A tryptophan, the only one in the target sequence, sat in a loop in the middle of the site, followed closely by two prolines and a histidine. Nearby were a largely nonpolar helix face and a pair of aspartates. The target was a nucleotidyltransferase domain-containing protein from Bacteroidota, and the binder was an 88-residue miniprotein. Nothing here was assayed: all structures and binding outcomes were computed predictions.

Target sequence: MKEVDPYFQNGLEDLIQLCQELAIEELYFFGSAIDGRFKPGQSDLDVLVKTALSDISHIVPLSVGLRKIYGTPVDVFHSAWPLHPELAAYLLHNKVKVYPPKVKLAETTAPAVE

Starting binder: NSKAFKEWFKRKFGQDPDDFRSSPSSEMIKFVKAAKKQIKKIEKYIKQLEKEIKDKKVSEDDKEEKRDYIYTLKRMIRNYNMQLAIRQ

Co-folded model of the target and the binder:
């Protein structure tokens, strides 16, 4: 079963704010962050992003920001960038959406807006 | 696919990349061309940032941010080299 490692729960609000500031449409975790293999201090955070603006200069601040939030090296991939076909095939079924968060059960998100 | 690519993929994603083989050779050719172009774009951005770091008018805080960007860009190149199976 694929799910985000507990290590990443502390920082989710900062991640959401970063994605909003950088106009990220969707962000997914994959690799060791979602398959029970994550080891703090050894593992990297692998992310896939979808944005309207796919220029490298737009995406580098995201990678730096995530590294500051979580204290781990970050490898960022973009859906519009070249990807090895086998990596692209892996990503069809081996990722977990982190942004936007699922809000249908988030009582503090929707009703807190009043 | 080279032995180096398979080893990198297994280490990074915990699975054998051969389990995801679905691409014809034409898609691989397109990937190779596009990835090499992407690396050149990344290298150009790194060179520009390196020039900005040498500018005495740039604050030390701004230089540190640019060093963080260069670190990220070099990881992107490393990841493309592994996908291309290019040895350093």

The binder used an N-terminal loop and two helices. Each variant was compared with the parent, meaning the best design up to that point. Mutations always refer to the binder.

The first variant was A35V+L73I. In helix 1, A35 only grazed target P82, while L73 in helix 2 rested on target V60. Predicted affinity decreased, and the parent stayed. V35 now met P82 and I73 still met V60, so the contacts did not explain the drop. Both new residues were beta-branched, which may have suited the helices less well.

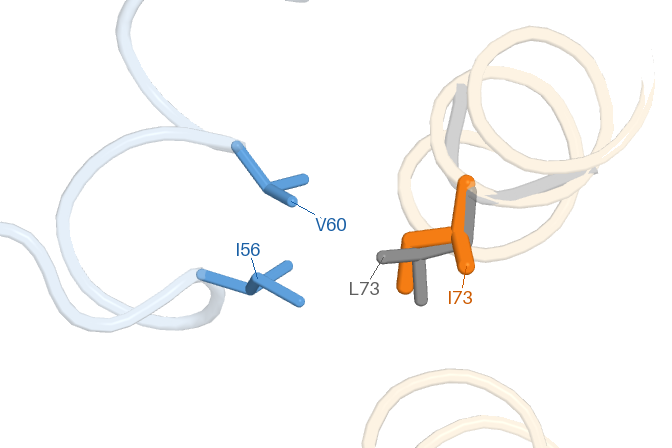
L73I beside target I56 and V60, with the old side chain gray, the new one orange and target residues blue. Throughout, dashed lines are the polar contacts of just the one model drawn; some don't hold up in repeat predictions, and the text doesn't count them.

R11L+S23G changed two loop residues that merely brushed target R37 and P85, respectively. The variant ranked level with the parent and was not kept. L11 remained marginal and G23 had no stable partner, so little was apparently at stake.

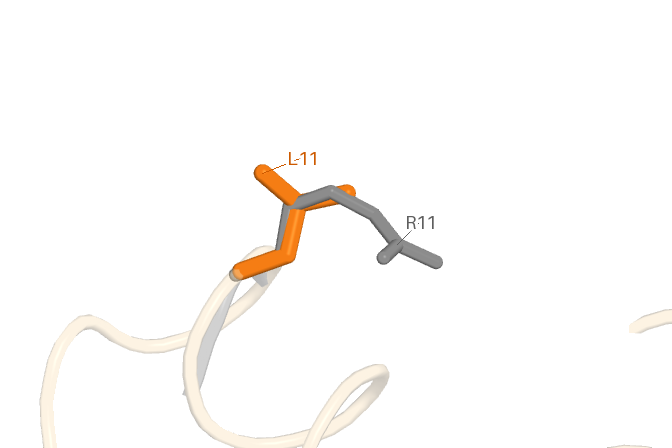
R11L, with no target residue near enough to draw.

Q15E+F20Y also lay in the loop, where Q15 hydrogen-bonded to target N94 and F20 lay against target E86, A89 and Y90. Predicted affinity was essentially unchanged, so the parent stood. E15 formed a salt bridge with target K2 and touched Y90, while Y20 kept the ring contacts and took over the bond to N94. Exposed polar interactions compete with water, which may explain the lack of gain.

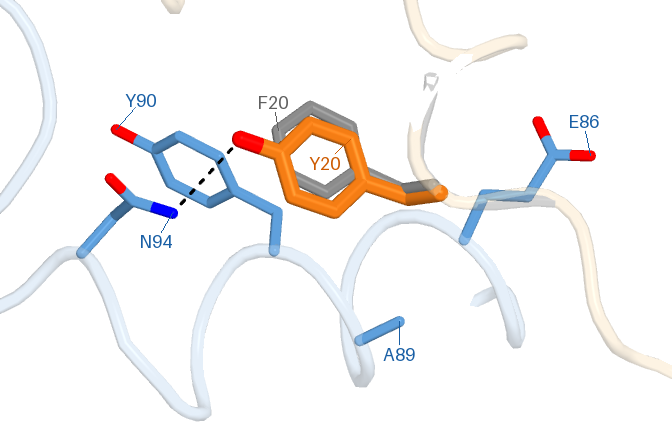
F20Y with target E86, A89, Y90 and N94.

F20Q+A34S removed that same ring and added a hydroxyl to A34, a helix 1 residue against target P82. The calculation had no preference, and the parent was retained. Q20 made no lasting contact, while S34 still met P82. The ring at 20 looked dispensable, and serine was evidently small enough for 34.

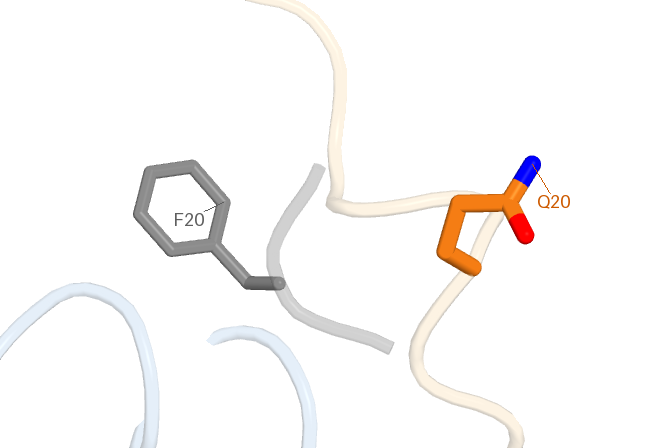
F20Q, with the old binder overlaid on the new pose and no target residue close enough to show.

F9I+I42L+L73K+Y80A spanned the interface. Binder F9 touched target L87 and Y90, I42 touched target I56, and L73 touched target V60. Binder Y80 leaned on target P82 and hydrogen-bonded to its backbone. This variant ranked far lower and was discarded. I9, L42 and A80 all lost contact, and K73 put a charge beside nonpolar V60. Losing the tyrosine's combined packing and bonding was a plausible cause, though it was not isolated.

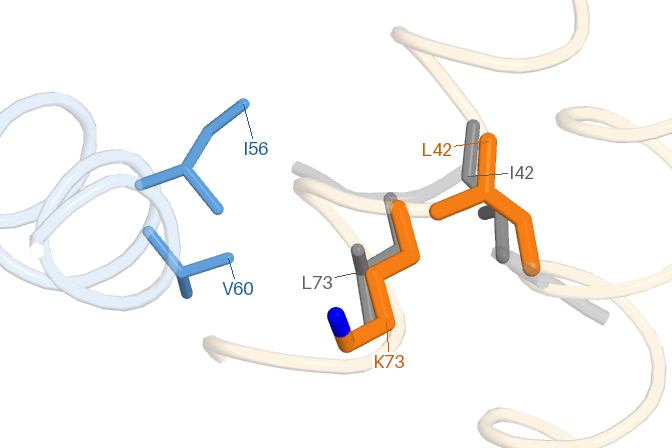
L73K and I42L near target I56 and V60.

F20Y+K66R revisited the ring over target E86, A89 and Y90, along with a helix 2 lysine that had no regular partner. Predicted affinity held steady and the parent carried on. Y20 again bonded to target N94 as binder Q15 let go of it, and R66 stayed out of the interface. It looked like an even trade.

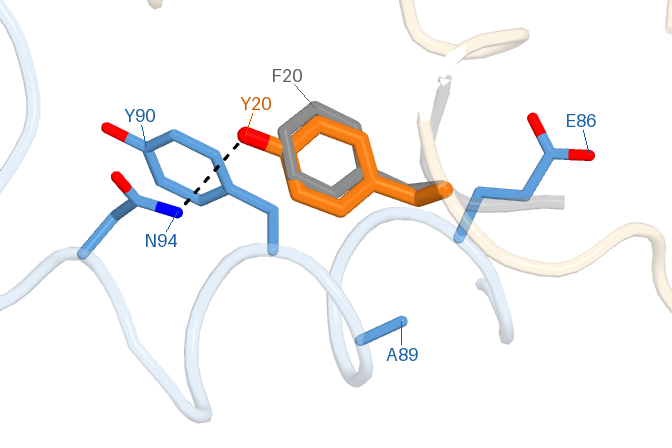
F20Y alongside target E86, A89, Y90 and N94.

In F5Y+Q38L, loop residue F5 had rested on target H84, and Q38 in helix 1 on target I56 and P82. The ranking was about the same, leaving the parent in place. L38 additionally reached target W81, and Y5 moved to target E86, L87 and Y90. Binder N1 and F9 lost contacts, however, which may have offset the extra nonpolar packing.

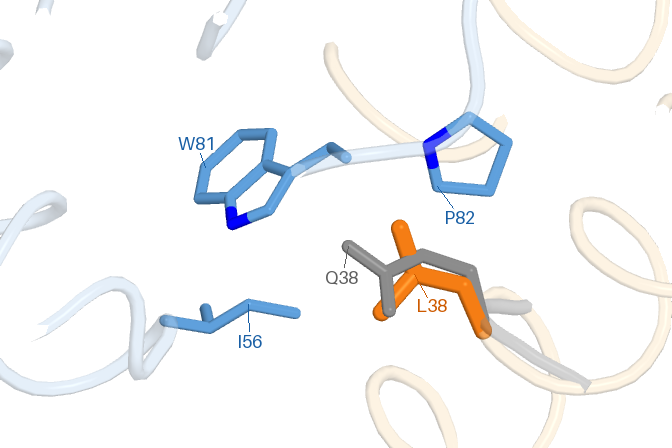
Q38L among target I56, W81 and P82.

Next came F20L+F31I+Y69F+R75N. F20 lay on target E86, A89 and Y90, and F31 in helix 1 covered the target loop from P82 to P85. In helix 2, Y69 covered target V60, P61 and V64, and R75 formed salt bridges with target D44 and D75. The calculation strongly disfavored the set, and it was dropped. L20 kept only Y90, and F69 kept all its partners. I31 reached only P85, and N75 offered just a hydrogen bond to D75. Lost loop coverage and lost charge pairing were the likeliest causes.

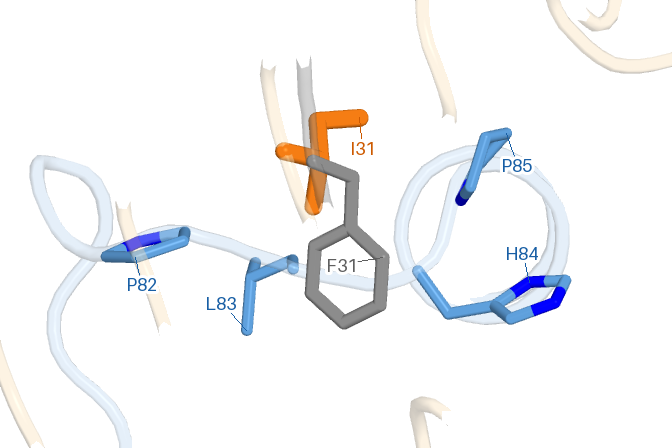
F31I against target P82, L83, H84 and P85.

F20W+Y45V+Y69R+L73Y altered the ring near target E86, A89 and Y90, the helix 1 tyrosine on target S57, and two helix 2 residues sharing target V60. Predicted affinity hardly moved, and the parent remained. W20 met target E86, L87 and Y90, V45 lost contact, R69 touched only V60, and Y73 spanned target I56 and V60. This helix face seemed tolerant of substitution, although gains could have masked losses.

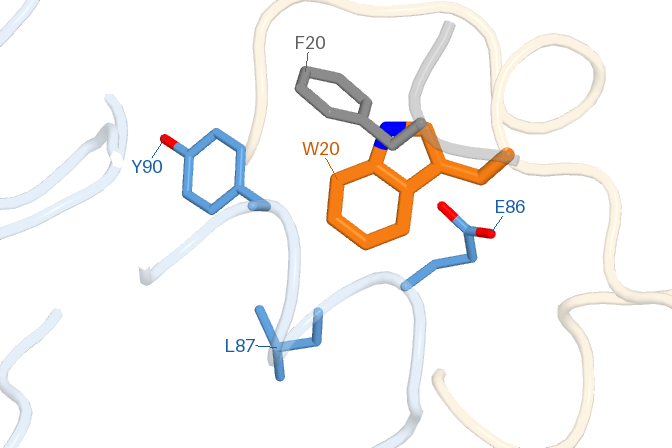
F20W with target E86, L87 and Y90, the old binder superimposed on the new pose.

In F13W+E27W+A35V+Y71W, F13 had nestled against target F30, L87 and Y90, with a backbone hydrogen bond to target R37. E27 and A35 skimmed target P85 and P82, respectively, and Y71 lay along target R67. The variant was neither favored nor disfavored, and was not adopted. W13 disengaged, W27 met P85, V35 stayed marginal, and W71 added target P73. Bigger rings around the rim brought no apparent net benefit.

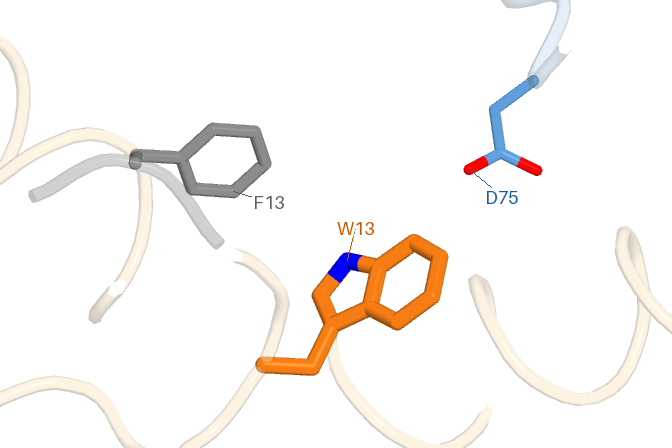
F13W near target D75, with the old binder overlaid on the new pose.

Y45H+T72A involved the tyrosine on target S57 and a helix 2 threonine set against target V60 and S63. Predicted affinity increased, and this became the parent. H45 shifted to target I56, while A72 only lightly touched V60, S63 and V64. Binder N79 gained packing against target D75 and F77, and binder I86 met target H84, although N1 and F5 lost contacts. A smaller, helix-friendly alanine may have let helix 2 settle more comfortably.

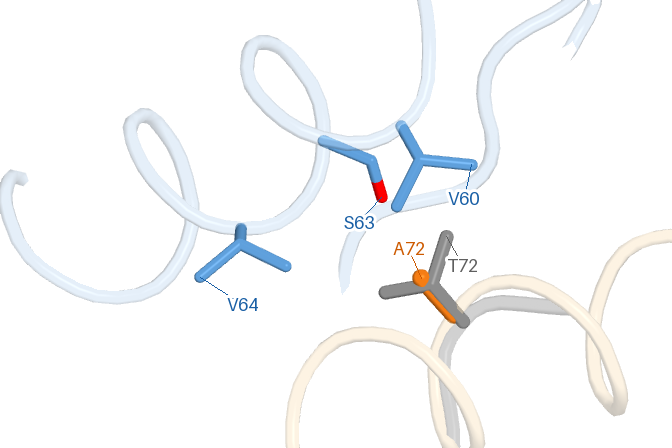
T72A facing target V60, S63 and V64.

On that background came W8Y+N79I. Loop residue W8 now contacted target F30, L87 and Y90, while N79 in helix 2 hydrogen-bonded to target D75 and lay against D75 and F77. The variant ranked alongside the parent and was set aside. Y8 only grazed F77, and I79 kept the packing without the bond, suggesting that this hydrogen bond was not essential.

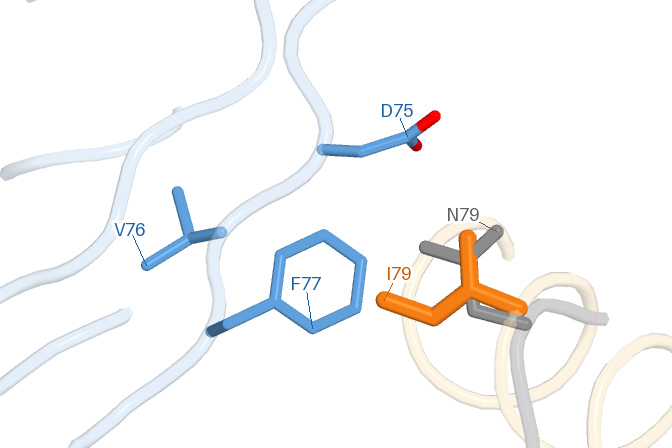
N79I beside target D75, V76 and F77.

In S2D+A34L+I42A+R75E, S2 had no partner, A34 sat on target P82, I42 on target I56, and R75 paired with target D44 and D75. Predicted affinity decreased sharply, so the parent stayed. D2 remained free, L34 still met P82, and A42 almost lost I56. E75 placed a negative charge next to target D75. Repulsion in place of salt bridges was the clearest suspect, consistent with the variant containing R75N.

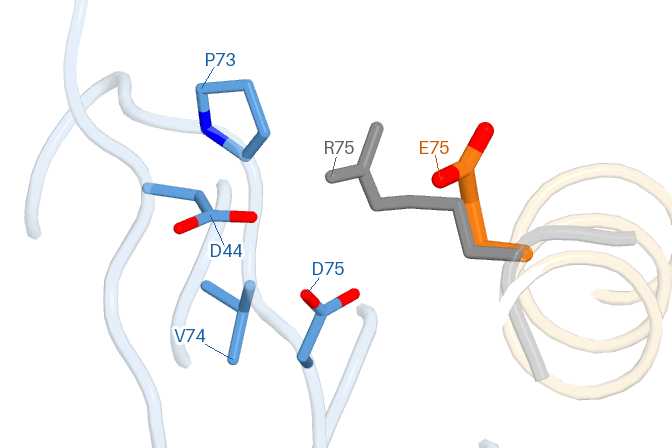
R75E with target D44, P73, V74 and D75.

F5Y+Y69S changed a loop ring that now just brushed target L87, and the tyrosine covering target V60, P61 and V64. The calculation rated it much like the parent, which was kept. Y5 met target H84 and hydrogen-bonded to target E86, while S69 made only glancing contact. Either the ring at 69 contributed less than its footprint suggested, or new loop contacts compensated.

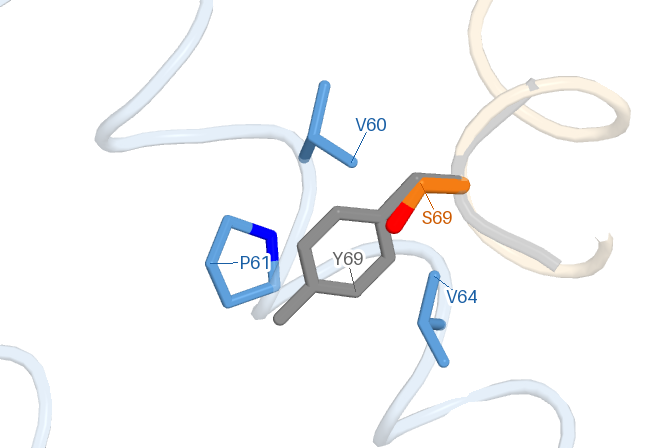
Y69S opposite target V60, P61 and V64.

F20Y+I42M+H45Y+R87A followed. In this parent, F20 touched target E86, I42 and H45 both touched target I56, and R87 in helix 2 had no steady partner. The variant was favored by the calculation and became the new parent. M42 bridged target I56 and W81, binder K41 also met I56, and Y45 returned to target S57. Y20 was unengaged and A87 skimmed target H84. Methionine's longer, flexible chain was a plausible source of the gain, though it was never tested alone.

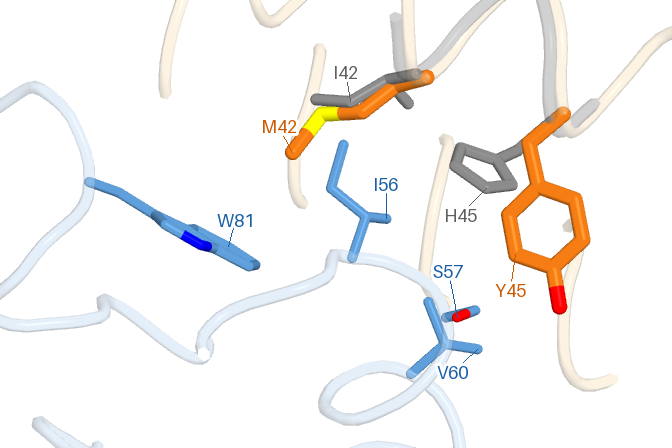
H45Y and I42M with target I56, S57, V60 and W81.

R78H+I86G addressed helix 2, where R78 now formed salt bridges with target D44 and D75, and I86 rested on target H84. It ranked lower and was not carried forward. H78 made no stable contact, and G86 had only a backbone hydrogen bond to H84. The shorter, mostly neutral histidine probably served the aspartates poorly, and glycine may also have loosened the helix.

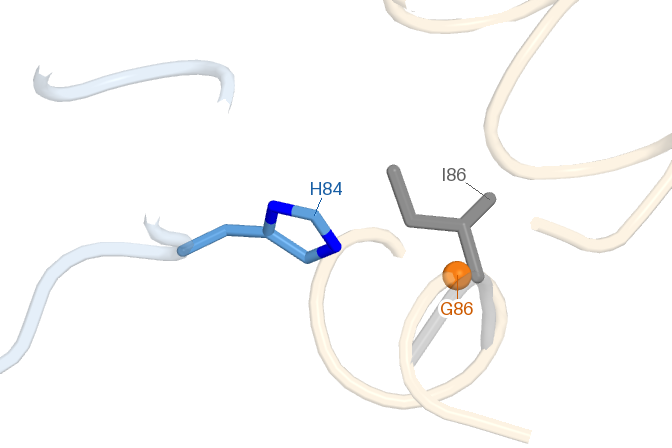
I86G next to target H84.

In A4M+E27N+Q38E+Y69K, A4 had grazed target Y90, E27 lay on target P85, Q38 on target I56, and Y69 across target V60, P61 and V64. The calculation disfavored it, and the parent held. M4 lost contact, N27 nearly left P85, E38 moved to target P82, and K69 kept only V60. Binder M42 also lost target W81. Since variants with arginine or serine at 69 had been neutral, several small losses seemed likelier than the missing ring alone.

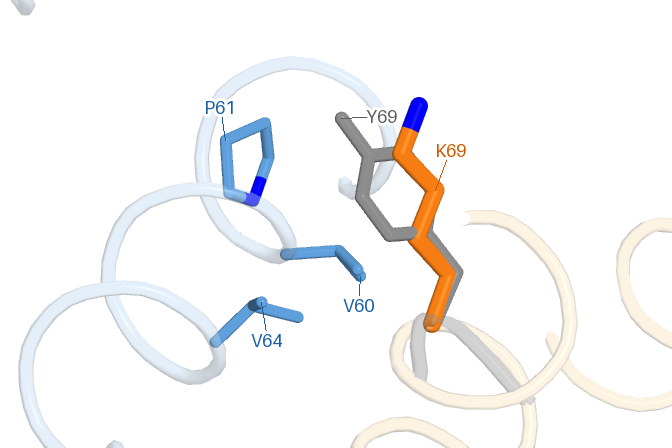
Y69K near target V60, P61 and V64.

F31M+A34Y changed neighbors on helix 1, with F31 covering target P82 through P85 and A34 against P82. Predicted affinity decreased greatly, and the pair was rejected. M31 no longer reached P85. Y34 hydrogen-bonded to target W81 and met W81 and P82, but binder E27, K41 and M42 all lost contacts. The bulky tyrosine may have nudged helix 1 away while methionine covered the loop less fully.

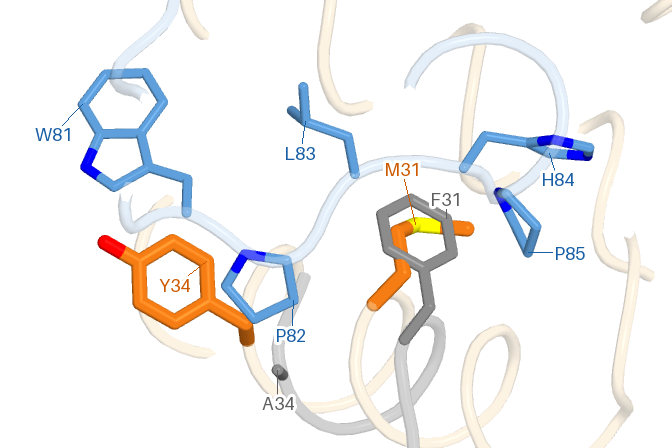
F31M and A34Y with the target loop from W81 to P85.

In M28F+F31R+Y45S+Y80L, M28 had touched target H84 and P85, F31 target P82 through P85, and Y45 target S57, while Y80 held target P82 by packing and a backbone bond. The variant ranked much lower and was not kept. The pose shifted, with F28 on target P82 and L83, and R31 bonding to the backbone of target S79 and A80. S45 lost contact, and L80 met target W81 and P82 without a hydrogen bond. The aromatics at 31 and 80 had probably helped fix the binder's position.

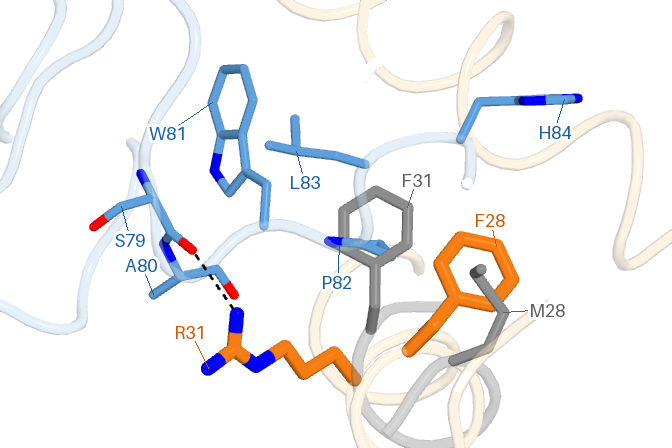
F31R and M28F with target S79 through H84, the old binder superimposed on the new pose.

The best design was the parent produced by F20Y+I42M+H45Y+R87A. With position 45 back to tyrosine, it differed from the start by F20Y+I42M+T72A+R87A. It ranked far higher than the start, and its interface was predicted with confidence.

Final binder: NSKAFKEWFKRKFGQDPDDYRSSPSSEMIKFVKAAKKQIKKMEKYIKQLEKEIKDKKVSEDDKEEKRDYIYALKRMIRNYNMQLAIAQ

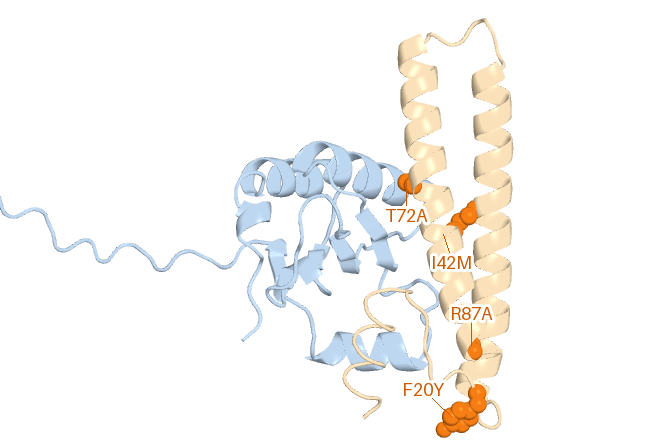
The final complex, with the target pale blue, the binder pale orange and side chains that differ from the start as orange spheres.

For the target loop from W81 to P85, the predictions favored phenylalanine at binder position 31, a small residue at 34, and a tyrosine at 80 able to bond to the P82 backbone. Every variant that replaced F31 or Y80, or put a bulky residue at 34, ranked far lower. Target D44 and D75 were best served by arginines at binder 75 and 78, while neutral or acidic replacements appeared only in disfavored variants.

Along the target helix, the calculation favored methionine at binder 42, reaching I56 and W81, and alanine at 72, facing V60 and S63, with leucine retained at 73. Binder 45, 69 and the N-terminal loop were more forgiving, and extra contacts there did not reliably raise predicted affinity. All these preferences were inferred from combined mutations, but they pointed toward covering the proline-rich loop without crowding it and keeping positive charge on the aspartates.